A tryptophan on a β-strand lay at the heart of the site that an antibody Fv occupied on a SPOR domain-containing protein from Acinetobacter. All structures and binding effects described here were computed, and none was measured.

Target sequence: EKRQAEADKKAAEAKRQAEAEKKAEAEKARELLENGDKKWMVQVALAANQANADAVVSKLRAKGYKVTTSPTSKGIRIMVGPAKDRDTADAARKKITSDSSLNMKSAWVIDWVPLDQR

Starting Fv: VH: EVQLVQSGAEVKKPGESLKISCKGSGYTFTFYPIGWVRQMPGKGLEWMGMIGPRNGSAYYSEKFKVQVTISADKSISTAYLQWSSLKASDTAMYYCARLDVDRFGAMDYWGQGTLVTVSS VL: DIVMTQTPLSLSVTPGQPASISCRSSQSSLQSLILIIVHWYLQKPGQSPQLLIYEIDKRYSGVPDRFSGSGSGTDFTLKISRVEAEDVGVYYCMQGQGSLITFGQGTKVEIK

Computed backbone of the complex, before any changes:
Amino acid sequence: EKRQAEADKKAAEAKRQAEAEKKAEAEKARELLENGDKKWMVQVALAANQANADAVVSKLRAKGYKVTTSPTSKGIRIMVGPAKDRDTADAARKKITSDSSLNMKSAWVIDWVPLDQR
Amino acid sequence: EVQLVQSGAEVKKPGESLKISCKGSGYTFTFYPIGWVRQMPGKGLEWMGMIGPRNGSAYYSEKFKVQVTISADKSISTAYLQWSSLKASDTAMYYCARLDVDRFGAMDYWGQGTLVTVSS
Amino acid sequence: DIVMTQTPLSLSVTPGQPASISCRSSQSSLQSLILIIVHWYLQKPGQSPQLLIYEIDKRYSGVPDRFSGSGSGTDFTLKISRVEAEDVGVYYCMQGQGSLITFGQGTKVEIK
Repeated sequence: EKRQAEADKKAAEAKRQAEAEKKAEAEKARELLENGDKKWMVQVALAANQANADAVVSKLRAKGYKVTTSPTSKGIRIMVGPAKDRDTADAARKKITSDSSLNMKSAWVIDWVPLDQR
Repeated sequence: EVQLVQSGAEVKKPGESLKISCKGSGYTFTFYPIGWVRQMPGKGLEWMGMIGPRNGSAYYSEKFKVQVTISADKSISTAYLQWSSLKASDTAMYYCARLDVDRFGAMDYWGQGTLVTVSS
Repeated sequence: DIVMTQTPLSLSVTPGQPASISCRSSQSSLQSLILIIVHWYLQKPGQSPQLLIYEIDKRYSGVPDRFSGSGSGTDFTLKISRVEAEDVGVYYCMQGQGSLITFGQGTKVEIK
């Protein structure tokens, strides 16, 4: 009886957390759409630490790319951009993925709001 | 609530065309890529490709890039998977899922699946 | 392409006992510089897959705390501390945070 009541409380807490997370996600998406200035970026890699990020950034800048990094809880997101429009971003992505010296075949175009606008 | 609702089951013959759909609701459709996953009878999940609905960029796995077309109509929050000429080997369950870029491509919501049966 | 290899492919577990599933990525020349991110999905019988663990070790909303993920480099693990009847299904790891995404073969978990 006590063990069931604790299980019910835990289930109710998990449900409330799930509902709060969905609401926060929806509000964040709405705020970014309405208030943020989304950038056309090409995400090329996630580096495990700053030293690895510096090595990847150096490689890209040596090839003439404009590089932006963004910290995350798991590592450092490395992006090329911003590009002025979708076609420019997609052209950059194709050039990056076809350059065997870069070995960045998983690159993709993303919509991004810079951290300083968050 | 976030939902991905797929079009209904299909029974087709080899050589016929097919376009199945995945409609998103309860979220900003253009903010999340939509991916497609094949599951052949009794088999595991296979990645087919995805589309960014706002940017119009479609990405395909090598296995599927000449076999299917992935598209979207953002005005009706719908992604599509399309064959020009079905084969019996296309018999499978097809799932759509949205990807969260901020969570490194995690697929947090999935459609209910569309069963496609291709037989002569 | 990066291949994700799961072991075991099938697992029969006594209720209340732990289970462990491994997922290993194939080698790449950039693995020491580039972080591989793995997500885990559960497909219960007759259902669509559902997200279980994302970003290697984060539990998705509503996922019981008996599920945990870990790993680094090329080796990743999903653990269930005490298997329950509702945990039956096929577990998939997935790698990819870009245009190249791959699933493991799946691990079928059943109760003996």

Antibody residues are marked HC (heavy chain) or LC (light chain), and unmarked residues belong to the target. Numbering is sequential along each chain and follows no antibody scheme.

In the starting model, that tryptophan, Trp108, met HC Met50, HC Tyr59 and HC Val101, while HC Arg54 formed a salt bridge with Asp111. LC Leu35 and LC Ile37 covered Leu46 and Lys74, and CDR-L3 hydrogen-bonded to the loop from Lys105 to Ala107. This design served as the first lead.

HC G105L, in CDR-H3, left predicted binding essentially unchanged. The glycine had no lasting contact with the target, whereas leucine reached Trp108. Other contacts shifted too: HC Val101 left Ile110, for example, and HC Phe31 left Lys38. Gains and losses may have cancelled, and the edit was not kept.

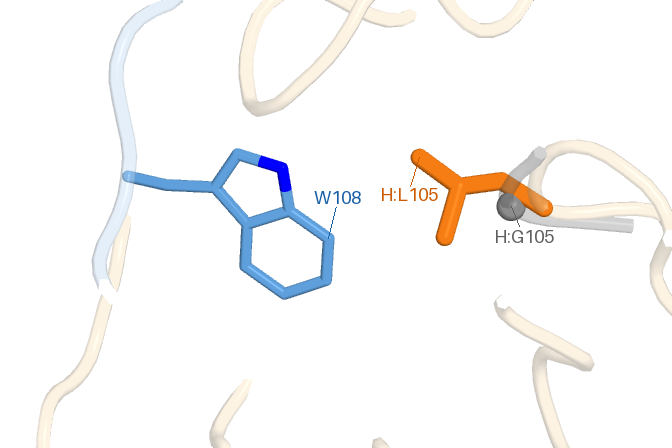
HC G105L beside target Trp108, with the old side chain in gray, the new one in orange and the target in blue. These views use one predicted model apiece and draw its polar contacts as dashes; the text counts only contacts that most of the models share.

The HC N55S mutant ranked level with the current lead. Like asparagine, serine at this CDR-H2 position rested against Trp40 and hydrogen-bonded to Arg86 through its main chain, an interaction that does not require a particular side chain. Added packing against Arg86 brought no evident benefit, so the starting design remained the lead.

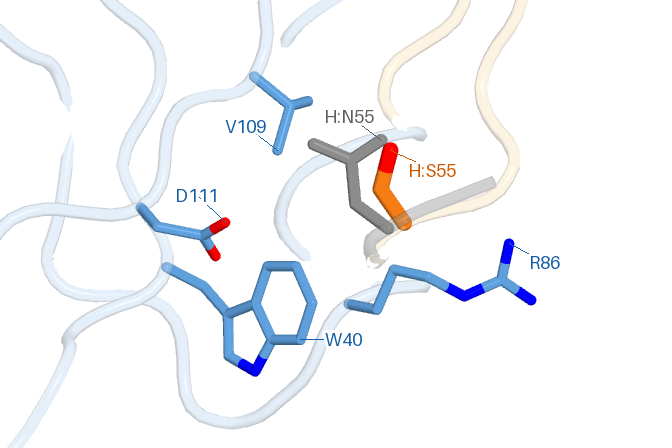
HC N55S with target Trp40, Arg86, Val109 and Asp111.

HC S57I, in the same loop, was predicted to improve binding. Serine had only grazed Arg86, Asp90 and Val109, but isoleucine settled against them. Even charged residues have hydrocarbon stems, and together with the valine these probably offered a surface that a larger nonpolar side chain could cover. This mutant became the current lead.

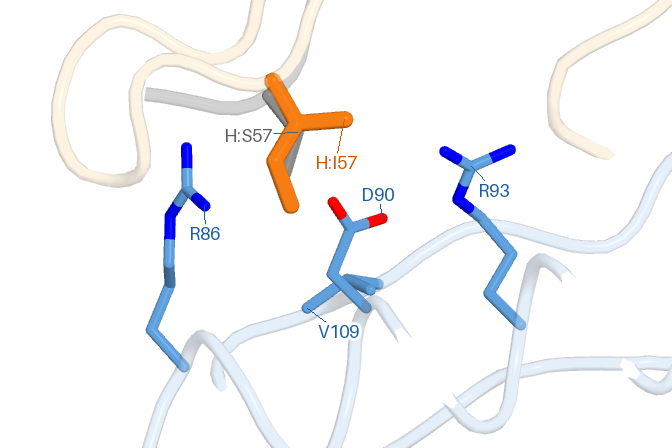
HC S57I with target Arg86, Asp90, Arg93 and Val109.

LC I34L made no appreciable difference in silico. Both isomers lay against Ala45 from CDR-L1, suggesting that this small contact was indifferent to where the side chain branched. Isoleucine was retained.

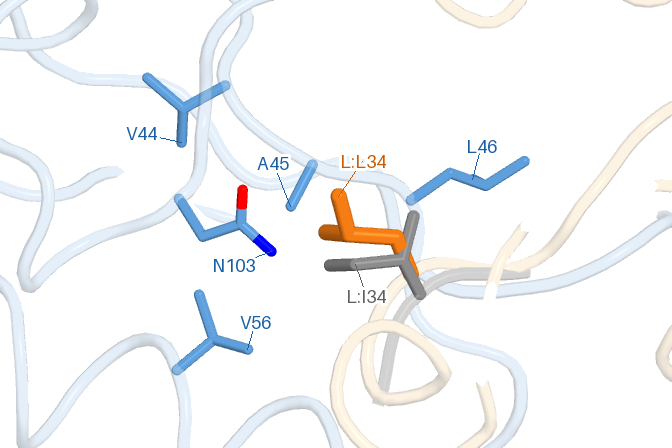
LC I34L with target Val44, Ala45, Leu46, Val56 and Asn103.

The HC Y59D mutant was expected to be a much weaker binder. From CDR-H2, tyrosine had packed against Arg93 and Trp108 and hydrogen-bonded to the backbone of Val109. Aspartate replaced all of this with a salt bridge to Arg93, and LC Ser99 also lost its bond to the Ala107 backbone. A charge pair, which must pay to shed water, apparently could not make up for the ring's surface and reach. The edit was discarded.

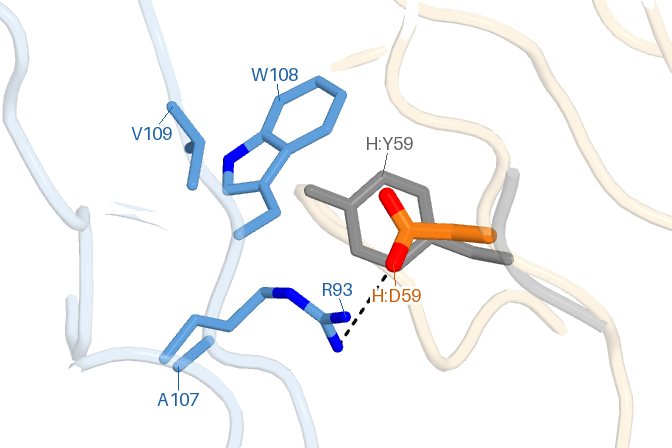
HC Y59D with target Arg93, Ala107, Trp108 and Val109.

For LC L100N, in CDR-L3, the predicted effect was neutral. Leucine had touched Lys105 and Ser106 and bonded to the latter through its main chain, while asparagine preserved only the packing on Ser106. The lost contacts seemed to contribute little, and the current lead stood.

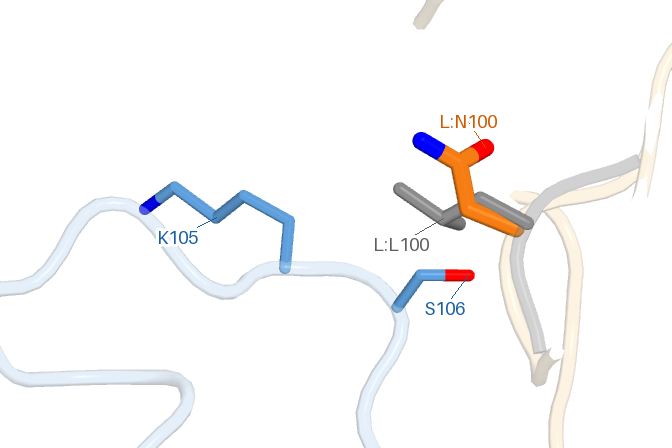
LC L100N with target Lys105 and Ser106.

LC D57Y/S99F underperformed the current lead in silico. In CDR-L2, tyrosine turned the aspartate's salt bridge with Lys74 into a hydrogen bond. In CDR-L3, phenylalanine lay along Lys105, Ser106 and Ala107 and kept the main-chain bonds, but it lacked the hydroxyl with which serine had engaged the backbone of Ser106 and Ala107. LC Ile37 also parted from Leu46, and LC Lys58 from Ser73. Covering backbone groups while removing their polar partner may have been costly, although neither edit was tested alone. Both were dropped.

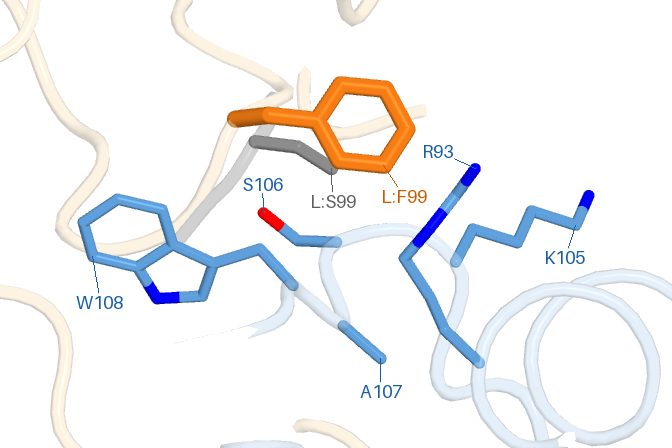
LC S99F with target Arg93, Lys105, Ser106, Ala107 and Trp108.

HC I57L ranked neither higher nor lower. Leucine covered Arg86, Asp90 and Val109 as isoleucine had, which suggested that nonpolar bulk mattered more here than exact shape. Elsewhere HC Pro33 gained contact with Trp108, while HC Arg54 lost its packing on Asp111 and LC Lys58 its bond to Ser73. Isoleucine stayed.

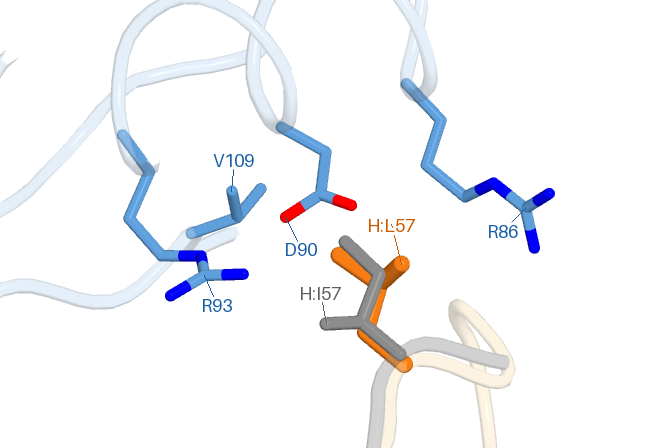
HC I57L with target Arg86, Asp90, Arg93 and Val109.

HC N55S, now made in the lead carrying HC Ile57, outperformed that lead in silico. Serine preserved the Trp40 packing and the main-chain bond to Arg86. HC Pro33 came against Trp108, but it had done so in the preceding mutant without benefit, so the contacts did not explain the gain. Since the same edit had been neutral earlier, its value probably depended on the nearby isoleucine. It was carried forward.

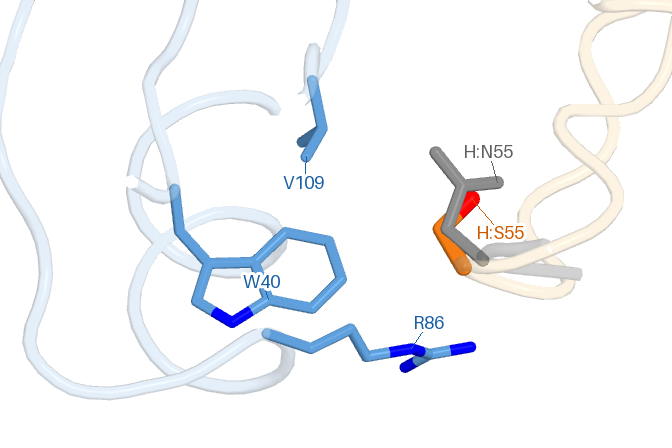
HC N55S with target Trp40, Arg86 and Val109.

With LC L33I/D57T, predicted binding held steady. In CDR-L1, isoleucine stayed against Asn52 and added a main-chain hydrogen bond to it, but gave up the leucine's contact with Val56. Threonine scarcely reached Lys74, so the salt bridge made by LC Asp57 was either dispensable or offset by the other edit. Neither edit was adopted.

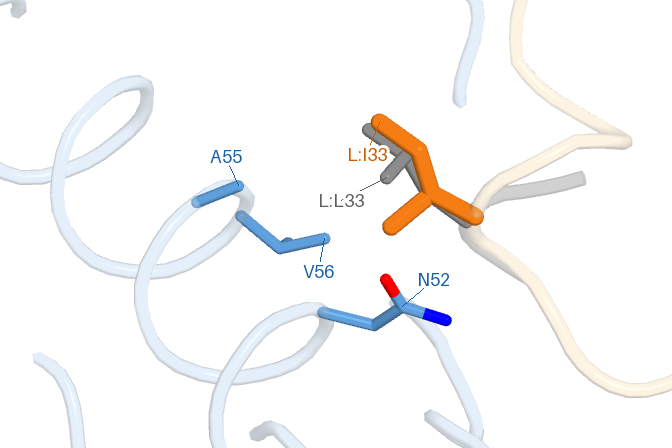
LC L33I with target Asn52, Ala55 and Val56.

The HC G56S/LC Q97K mutant ranked alongside the current lead. HC position 56 only skimmed Arg86, whether as glycine or as serine. In CDR-L3, lysine lost the glutamine's main-chain bond to Gln43 and merely brushed Ser106, while LC Leu33 slipped off Val56 and LC Leu100 off Lys105. These losses appeared tolerable, but the lead was left as it was.

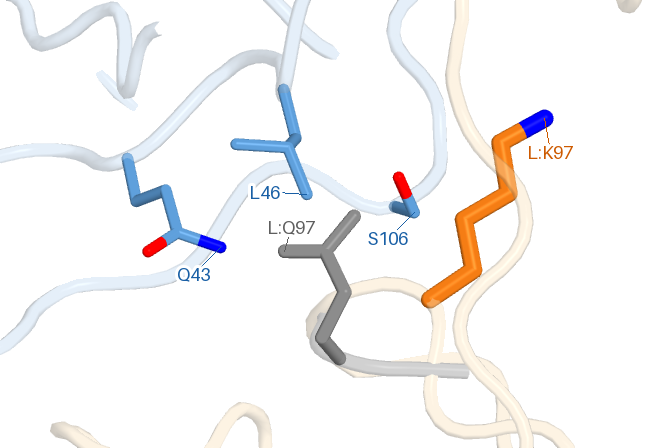
LC Q97K with target Gln43, Leu46 and Ser106.

The predicted effect of HC F31N/F104L was positive. In CDR-H1, phenylalanine had leaned on Glu34 and Lys38, whereas asparagine hydrogen-bonded to Lys38, plausibly a better match for so charged a patch. In CDR-H3, the other phenylalanine had contacted Leu46, Thr72 and Arg77, and the smaller leucine lay against Thr72 and Lys74. Either change, or both, could have produced the gain. The pair passed together into the current lead.

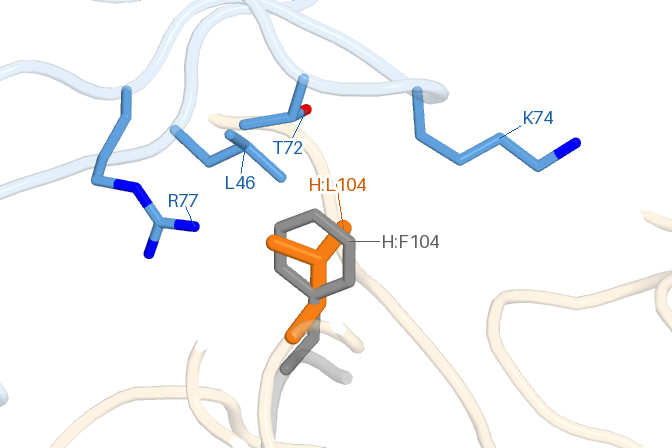
HC F104L with target Leu46, Thr72, Lys74 and Arg77.

LC Q97L/G98M was expected to bind about as well as this new lead. Leucine kept the contact with Leu46 but lost the glutamine's hydrogen bonds to Gln43 and Trp108. Methionine spread across Gln43, Val44, Ala45, Ser106 and Trp108, where glycine had made only glancing contact. Meanwhile LC Ser99 lost its bond to Ala107, and LC Lys58 approached the like-charged Lys74. The extra packing may have been cancelled by these polar costs, and the edits were set aside.

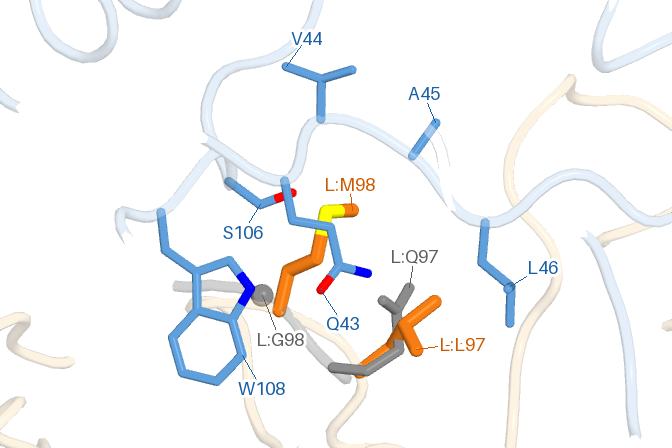
LC Q97L/G98M with target Gln43, Val44, Ala45, Leu46, Ser106 and Trp108.

LC I34F did not move the ranking. In the current lead, isoleucine sat at the very limit of contact with Ala45, Leu46 and Val56. Phenylalanine reached Ala45, Val56 and Met104, although LC Gln97 lost its packing on Leu46. Filling this space gave no net predicted advantage, and the edit was not retained.

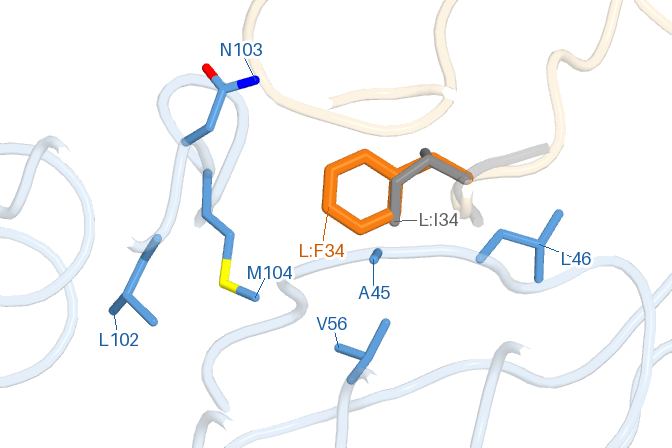
LC I34F with target Ala45, Leu46, Val56, Leu102, Asn103 and Met104.

HC Y59E/LC Q31L was predicted to impair binding. Glutamate packed against Arg93 and formed a salt bridge with it, but the tyrosine's contact with Trp108 and its bond to the Val109 backbone were gone, as was a hydrogen bond from LC Gln97 to Gln43. In CDR-L1, glutamine had hardly met Asn103, and leucine found no stable partner. The resemblance to HC Y59D made loss of the tyrosine the likelier cause, though this mutant did not isolate it. The pair was rejected.

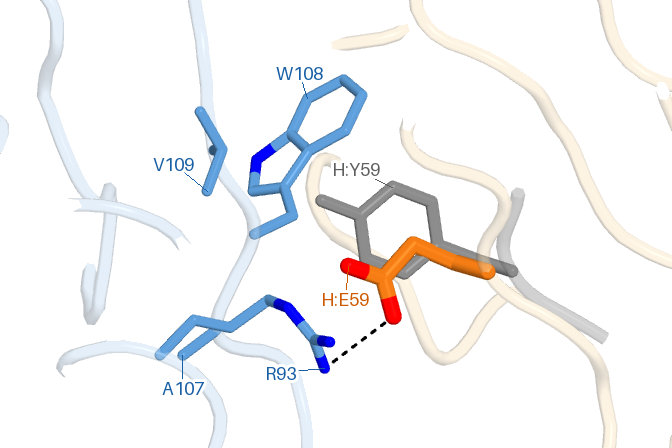
HC Y59E with target Arg93, Ala107, Trp108 and Val109.

LC Q31N matched the current lead in silico. Shortening the amide side chain removed only the marginal contact with Asn103, consistent with a position that contributed little to the interface. Glutamine remained.

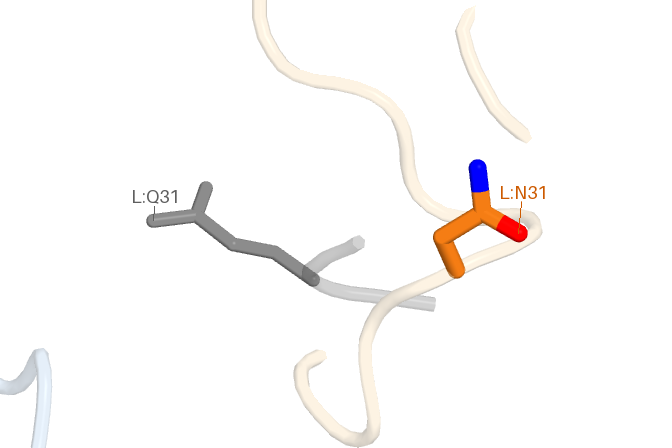
LC Q31N, with the old binder laid onto the new pose and no target residue near enough to be drawn.

LC I34L, repeated in the current lead, had no clear predicted effect. Leucine rested on Ala45, which isoleucine only brushed in this background, but the closer contact apparently added little. The edit was not taken up.

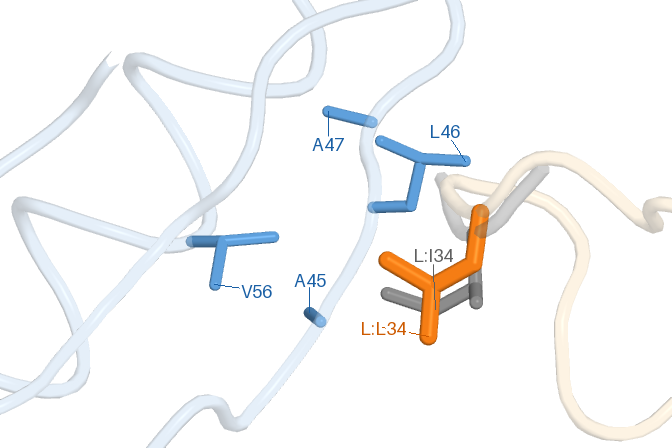
LC I34L with target Ala45, Leu46, Ala47 and Val56.

The best design overall was therefore HC F31N/N55S/S57I/F104L with an unchanged light chain. It was expected to be a far stronger binder than the starting Fv, and its interface was modelled with confidence.

Final Fv: VH: EVQLVQSGAEVKKPGESLKISCKGSGYTFTNYPIGWVRQMPGKGLEWMGMIGPRSGIAYYSEKFKVQVTISADKSISTAYLQWSSLKASDTAMYYCARLDVDRLGAMDYWGQGTLVTVSS VL: DIVMTQTPLSLSVTPGQPASISCRSSQSSLQSLILIIVHWYLQKPGQSPQLLIYEIDKRYSGVPDRFSGSGSGTDFTLKISRVEAEDVGVYYCMQGQGSLITFGQGTKVEIK

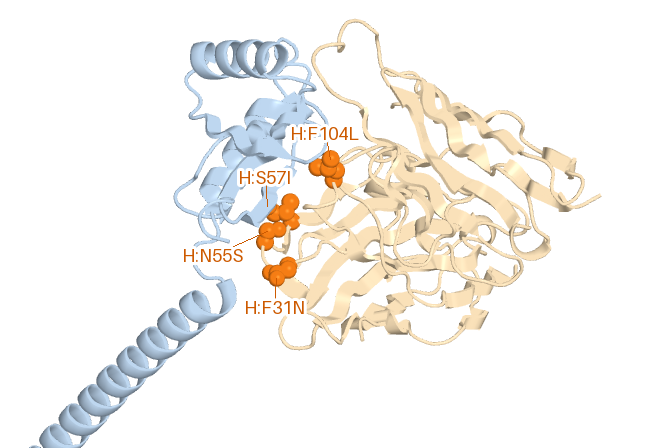
The whole final complex, with the target in pale blue, the binder in pale orange and the side chains that differ from the start as orange spheres.

Against this target, the predictions most clearly favored a CDR-H2 with tyrosine at HC 59, spanning Arg93, Trp108 and the Val109 backbone, and a branched nonpolar residue, isoleucine or leucine, at HC 57 against Arg86, Asp90 and Val109. Serine was preferred at HC 55 once HC Ile57 was present. A polar asparagine at HC 31, facing Lys38, and a leucine at HC 104, beside Thr72 and Lys74, were favored as a pair. The modelled interface also rested on HC Met50 and HC Val101 at Trp108, HC Arg54 at Glu31 and Asp111, and LC Leu35 and LC Ile37 at Leu46 and Lys74, although these positions were never varied.

The predictions argued against an acidic residue at HC 59, despite the salt bridge on offer, and against placing aromatic residues at LC 57 and LC 99 together, where aspartate paired with Lys74 and a small hydroxyl side chain engaged the target's backbone. They were largely indifferent to isoleucine, leucine or phenylalanine at LC 34, and mutants with added bulk at HC 105 or LC 98 gained contacts without ranking higher. Extra packing was best rewarded where it extended the patch around Val109 and left the existing hydrogen bonds intact.